Antibody Fv variants against an actinomycete acyl carrier protein

The target is an acyl carrier protein from Actinomycetes, with the sequence: MTKINLDDVRRLLRESAGVDESIDLDGDVGDLEFQDLGYDSLAVLELTARIEQEYGVKVREDDVTELTTPARLVDYVNRHVVVP

The starting Fv, numbered sequentially along each chain, is: VH: QVQLVQSGAEVKKPGSSVKVSCKASGDSSSRSLYSWVRQAPGQGLEWMGGIIMLLDKANYAPKFQDTVTITADKSTNTVYMEMRSLRSEDTAVYYCASLGFNPNLDDLKSPWGQGTLVTVSS VL: QSALTQPASVSGSPGQSITISCTGTSSDIGSHNYVSWYQQHPGKAPKLMIFDVSRRPSGVSNRFSGSKSGNTASLTISGLQVEDEADYYCSSRPPSNSWIVFGGGTKLTVL

All structures and binding changes described here are computed predictions, not laboratory measurements.

1. Heavy-chain R31Y with light-chain W99Y is predicted to improve binding. In CDR-H1, Arg31 forms a salt bridge with target Glu52 and a hydrogen bond to the Val59 backbone. Tyrosine instead lies against target Leu45, which heavy-chain Leu54 now also reaches, so covering this hydrophobic residue may outweigh the lost polar bonds. Light-chain position 99 makes no lasting contact before or after. The variant becomes the template.

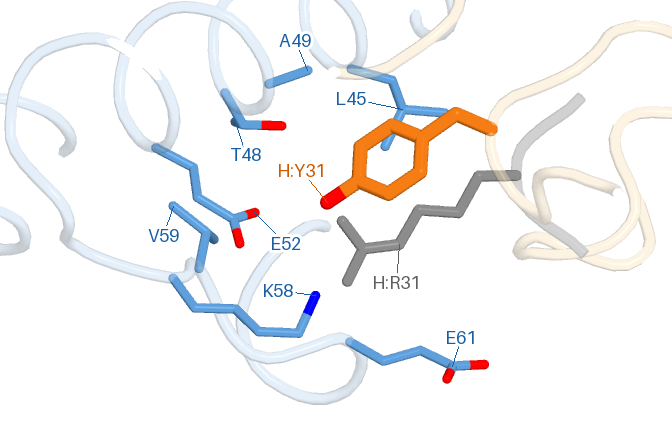
Heavy-chain R31Y near target Leu45, Glu52 and Val59, with the old side chain gray, the new one orange and target residues blue. The close-ups each come from a single predicted structure, whose polar contacts are dashed; the text goes by what most predictions agree on, which may be fewer bonds.

2. With heavy-chain L54T and L99H and light-chain Y34N, predicted binding is greatly reduced. No reliable pose emerges. In the template, heavy-chain Leu54 rests on target Leu45 and Glu61 and Leu99 grazes Leu42, while light-chain Tyr34 covers target Ser16, Ala17 and Glu46 and hydrogen-bonds to the last. Smaller polar residues at 54 and 34 probably cannot fill these spaces.

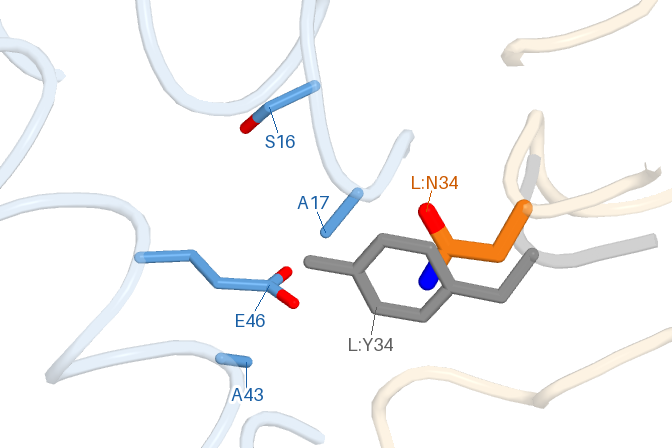
Light-chain Y34N beside target Ser16, Ala17 and Glu46.

3. Computed binding goes down with heavy-chain Y31F and light-chain S96F and S98T. Heavy-chain Phe31 keeps target Leu45 and adds Glu61, and light-chain Thr98 still bonds to target Asp40. In CDR-L3, Phe96 reaches target Asp20 but loses the backbone hydrogen bond to Gly38, a possible source of the decline.

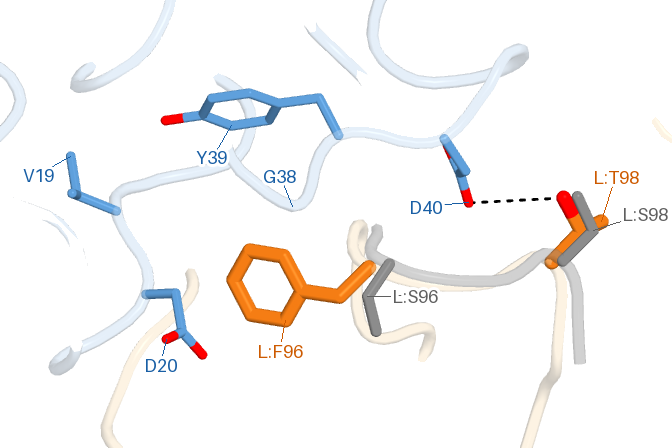
Light-chain S96F and S98T near target Asp20, Gly38 and Asp40.

4. The modelled interface deteriorates sharply with heavy-chain L33I and light-chain Y34E, leaving the pose uncertain. Glutamate would replace the ring that bonds to target Glu46 with a like charge, which is probably unfavorable. Isoleucine may also fit differently against target Leu42.

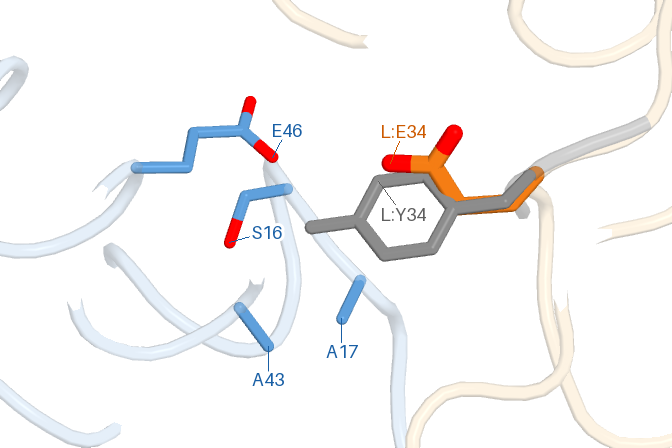
Light-chain Y34E, laid onto the template's pose, near target Ser16, Ala17 and Glu46.

5. Light-chain P94K and S96N are predicted to impair binding. Lys94, like the proline, only brushes target Asp40 and forms no salt bridge. Asn96 stays against target Gly38 without the backbone bond, and light-chain Asn33 loses its bonds to the target's Arg14 and Ser16 backbone. New hydrogen bonds to target Gln53 and Glu21 apparently do not compensate.

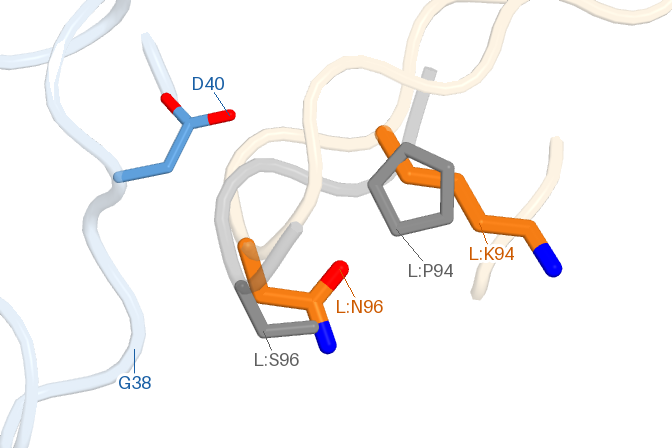
Light-chain S96N and P94K beside target Gly38 and Asp40.

6. Combining heavy-chain L54N with light-chain Y34W and R93L lowers predicted binding severely. The complex cannot be placed with confidence. Leucine cannot reproduce the salt bridge from light-chain Arg93 to target Asp40, tryptophan lacks the tyrosine hydroxyl, and asparagine is a polar partner for target Leu45. Any of these could be responsible.

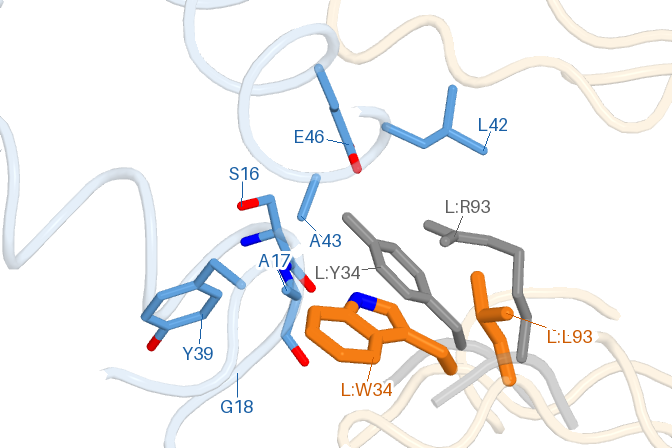
Light-chain Y34W and R93L, laid onto the template's pose, near target Ala17, Leu42 and Glu46.

7. Heavy-chain L54I with light-chain N33D sends computed binding far down. Again there is no dependable pose. Asn33 in CDR-L1 hydrogen-bonds to the backbone of target Arg14, Ser16 and Ala17. Aspartate lacks the amide side chain that can donate to backbone carbonyls and adds charge near an acidic surface, although altered branching at heavy-chain 54 may also matter.

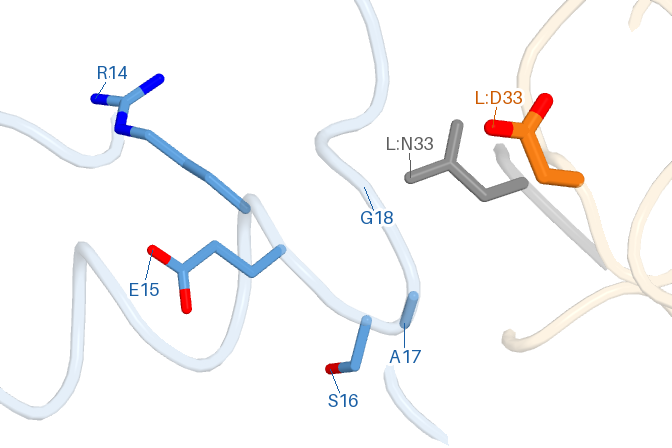
Light-chain N33D beside target Arg14, Ser16 and Ala17.

8. Predicted binding is reduced by heavy-chain F101Y and L105M with light-chain S96W. In CDR-H3, Phe101 spans target Leu45, Glu46 and Ala49, whereas tyrosine retains only Ala49. Met105 gives up the leucine's contacts with target Arg50 and Gln53. Light-chain Trp96 preserves the bond to target Gly38, so thinner CDR-H3 packing is the likelier explanation.

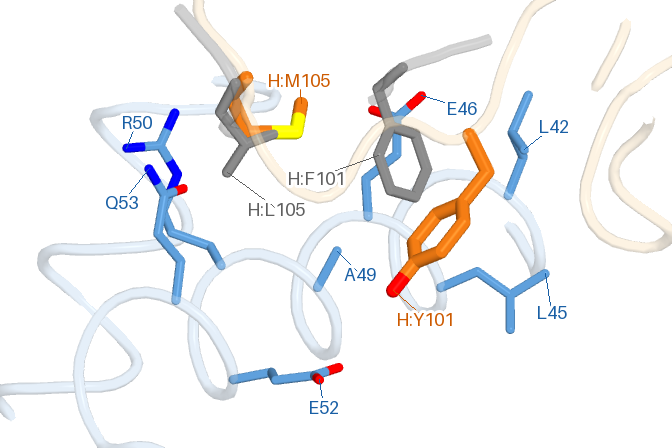
Heavy-chain F101Y and L105M along target Leu45, Glu46, Ala49, Arg50 and Gln53.

9. The modelled interface improves with heavy-chain P103Y and light-chain H32N. Pro103 scarcely reaches target Ala49, but the longer tyrosine lies against target Glu52 and hydrogen-bonds to it, plausibly extending the CDR-H3 contact surface. Light-chain position 32 remains marginal to target Ala17. Elsewhere, heavy-chain Asp106 bonds to target Gln53, and light-chain Ser26 and Asn97 to target Glu21 and Asp40. Both edits enter the template.

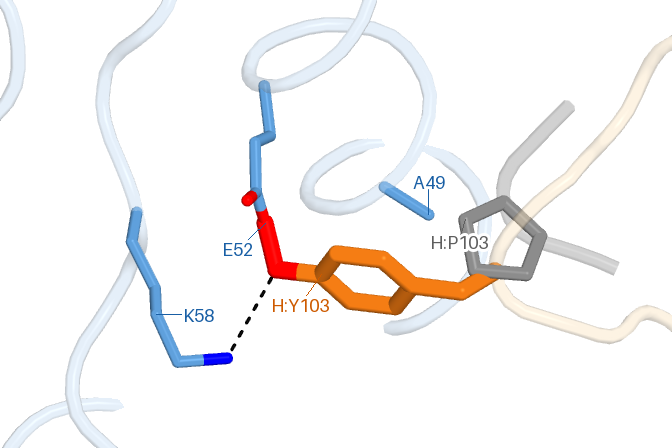
Heavy-chain P103Y near target Ala49 and Glu52.

10. Heavy-chain L33F with light-chain S26G and D52G leaves predicted binding essentially unchanged. Phenylalanine takes over the contact with target Leu42. The glycines remove a hydrogen bond to target Glu21 and a salt bridge to Arg50, but also a like charge near Glu46, and heavy-chain Tyr103 lets go of target Glu52. These contacts may be dispensable, or the effects may cancel. The template is retained.

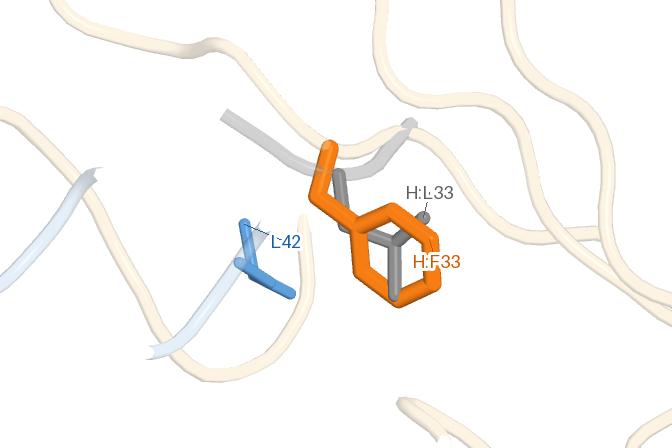
Heavy-chain L33F against target Leu42.

11. Heavy-chain I52F and L54H with light-chain N97H are predicted to impair binding greatly. In CDR-H2, Phe52 touches target Leu42 and Leu45, but His54 leaves Leu45. Heavy-chain Leu33 loses target Leu42 and Phe101 loses both leucines, suggesting a disrupted hydrophobic cluster. Light-chain His97 also drops the backbone bond to target Asp40.

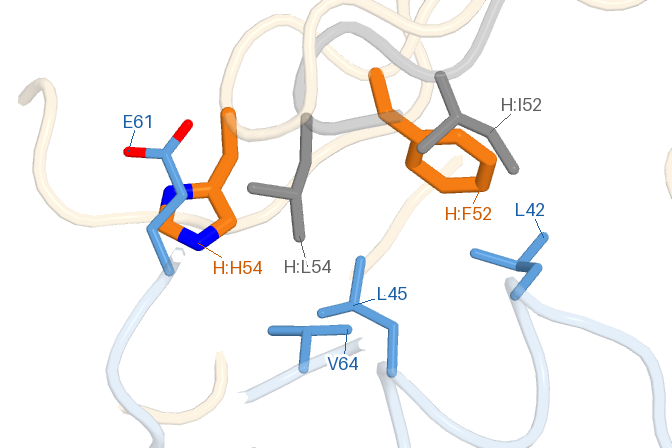
Heavy-chain I52F and L54H near target Leu42, Leu45 and Glu61.

12. With heavy-chain L55I and Y103W, computed binding goes down. Tryptophan rests on target Ala49 but, lacking the hydroxyl, does not keep the tyrosine's bond or packing with Glu52. Ile55 meanwhile loses the leucine's faint contacts with target Leu45 and Thr65, so either edit could contribute.

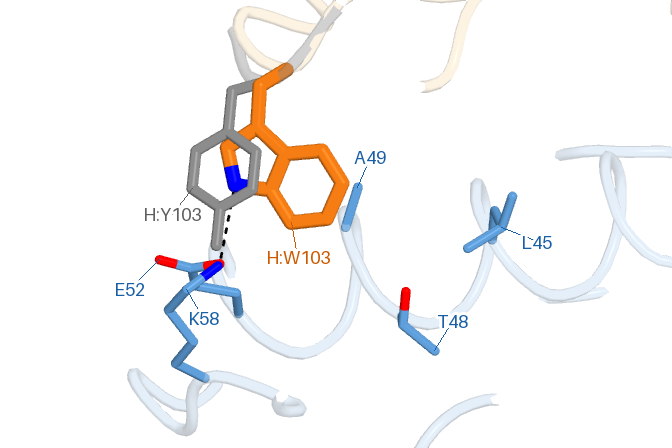
Heavy-chain Y103W near target Ala49 and Glu52.

13. Predicted binding falls steeply with heavy-chain L105Y and D106Y and light-chain D52T. Tyr105 hydrogen-bonds to target Arg50 but trades Ala49 and Gln53 for Glu46. Tyr106 loses the bond to target Gln53, and Thr52 the salt bridge to Arg50. That bridge was lost without net cost in variant 10, which points toward the bulky CDR-H3 pair.

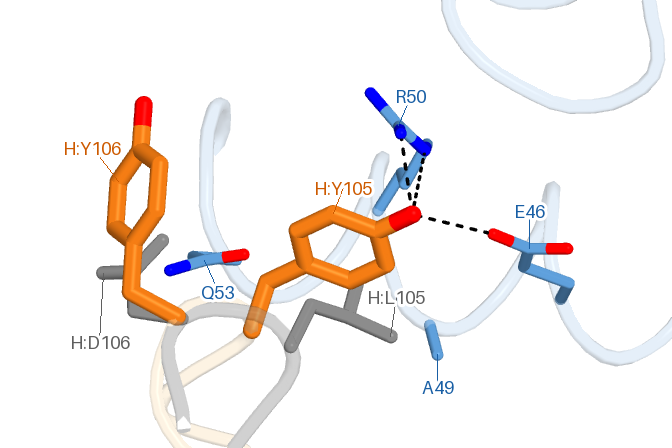
Heavy-chain L105Y and D106Y near target Glu46, Ala49, Arg50 and Gln53.

14. The modelled interface deteriorates with heavy-chain K57Q and L105F. Position 57 only skims target Ser41 in either form. Phe105 keeps target Ala49 and Arg50 but shifts from Gln53 to Glu46, and heavy-chain Asp106 loses its bond to target Gln53. Leucine seems to fit this stretch of helix better than a ring does.

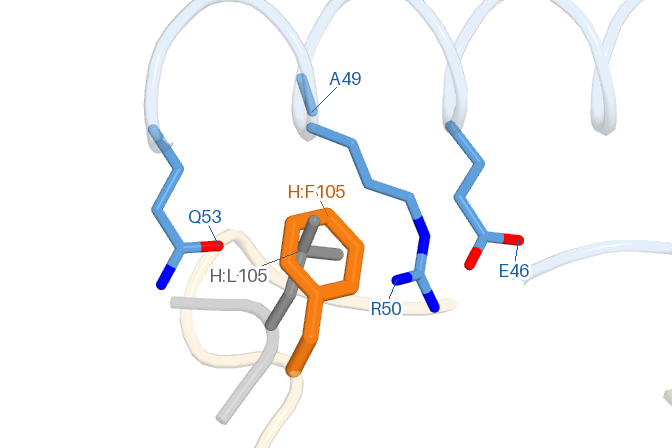
Heavy-chain L105F beside target Glu46, Ala49, Arg50 and Gln53.

15. Heavy-chain L105D and D106P with light-chain S96G cause a large drop in predicted binding. Neither new heavy-chain residue holds the target, and Phe101 and Tyr103 lose target Ala49 and Glu52, respectively. A charge in place of leucine, next to a rigid proline, probably unseats CDR-H3. Light-chain Gly96 keeps the backbone bond to target Gly38 but no longer lies snugly against it.

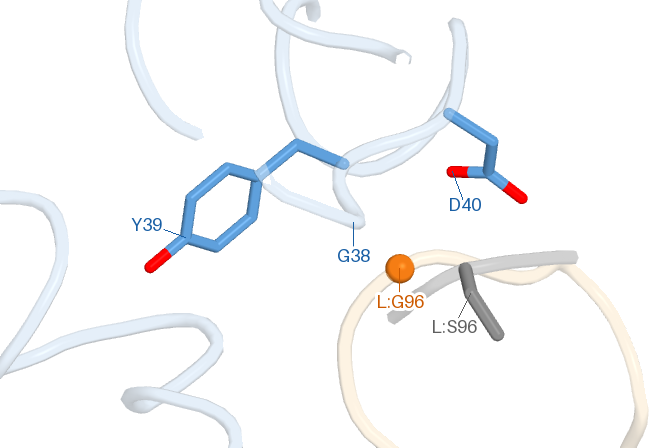
Light-chain S96G beside target Gly38, Tyr39 and Asp40.

16. Predicted binding is reduced with heavy-chain L55N and light-chain S31H and S96T. Heavy-chain Asn55 withdraws from the target. Light-chain His31 leans on target Glu21, where serine only skirted the stretch from Ala17 to Glu21. Thr96 preserves the contacts with target Gly38, yet neighboring Pro95 and Asn97 lose target Tyr39 and Asp40. No single cause stands out.

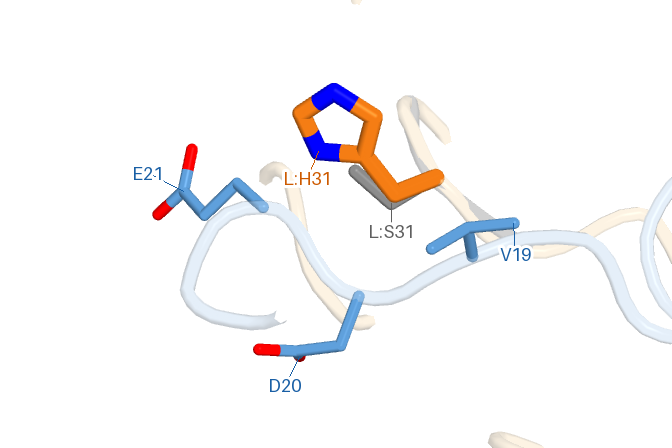
Light-chain S31H near target Val19, Asp20 and Glu21.

17. Heavy-chain S28I and K57E with light-chain S31G are predicted to improve binding. Light-chain Gly31 forms a backbone hydrogen bond with target Val19, and Ser26 settles against target Glu21, perhaps because removing a side chain lets the loops approach. Heavy-chain position 28 stays clear of the target and 57 still only skims Ser41. Some packing against target Tyr39, Ala49 and Glu52 is lost, but the variant becomes the template.

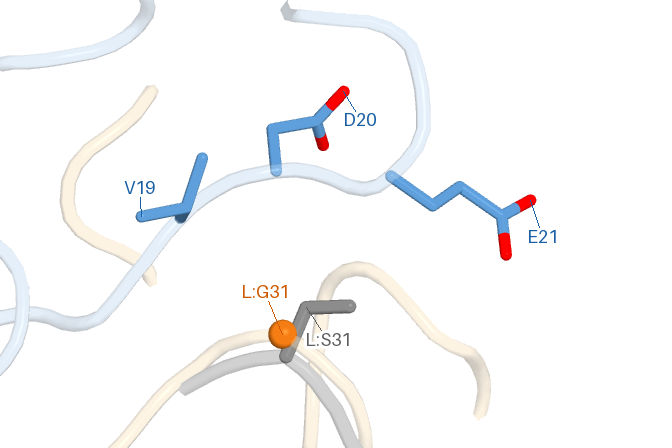
Light-chain S31G beside target Val19, Asp20 and Glu21.

18. Computed binding goes down with heavy-chain D56G and D106T. Position 56 has no stable contact in either form, and Thr106 loses only a glancing one with target Gln53. Heavy-chain Leu55 comes off target Leu45, possibly because the adjacent glycine loosens CDR-H2, but the direct contacts explain little.

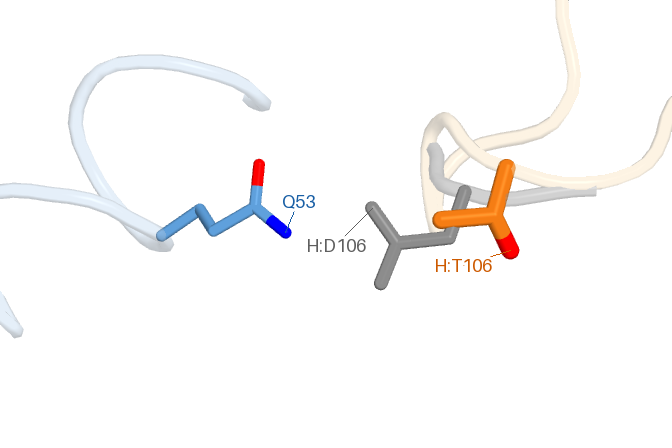
Heavy-chain D106T near target Gln53.

The best design overall is variant 17, whose modelled interface is confident and whose predicted binding is far better than at the start. It carries heavy-chain S28I, R31Y, K57E and P103Y and light-chain S31G, H32N and W99Y: VH: QVQLVQSGAEVKKPGSSVKVSCKASGDISSYSLYSWVRQAPGQGLEWMGGIIMLLDEANYAPKFQDTVTITADKSTNTVYMEMRSLRSEDTAVYYCASLGFNYNLDDLKSPWGQGTLVTVSS VL: QSALTQPASVSGSPGQSITISCTGTSSDIGGNNYVSWYQQHPGKAPKLMIFDVSRRPSGVSNRFSGSKSGNTASLTISGLQVEDEADYYCSSRPPSNSYIVFGGGTKLTVL

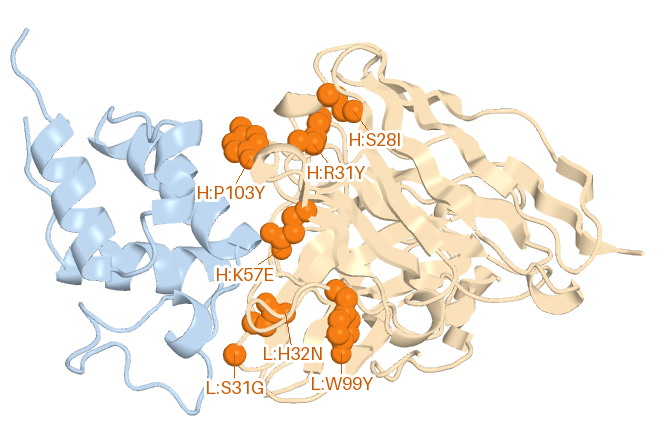
The final complex, with the target pale blue, the binder pale orange and side chains that differ from the start as orange spheres.

The predictions favor hydrophobic cover for target Leu42 and Leu45, supplied by heavy-chain Leu33, Ile52, Leu54, Leu55 and Phe101, with phenylalanine apparently tolerated at 33. Further along the helix, they favor heavy-chain Tyr103 by target Ala49 and Leu105 against Ala49, Arg50 and Gln53. In the light chain, they favor Tyr34 at target Glu46 and residues that engage the target's backbone: Asn33 at Arg14, Ser16 and Ala17, Gly31 at Val19, and Pro95 and Ser96 at Asp40 and Gly38.

The models disfavor polar replacements in the hydrophobic cluster, acidic residues at light-chain 33 and 34, and rings or a negative charge at heavy-chain 105. Every variant that replaces heavy-chain Leu54 or light-chain Tyr34 fares far worse, and those replacing heavy-chain Leu105 or Asp106 or light-chain Ser96 all decline. Because every variant combines edits, these preferences are inferences, not isolated effects.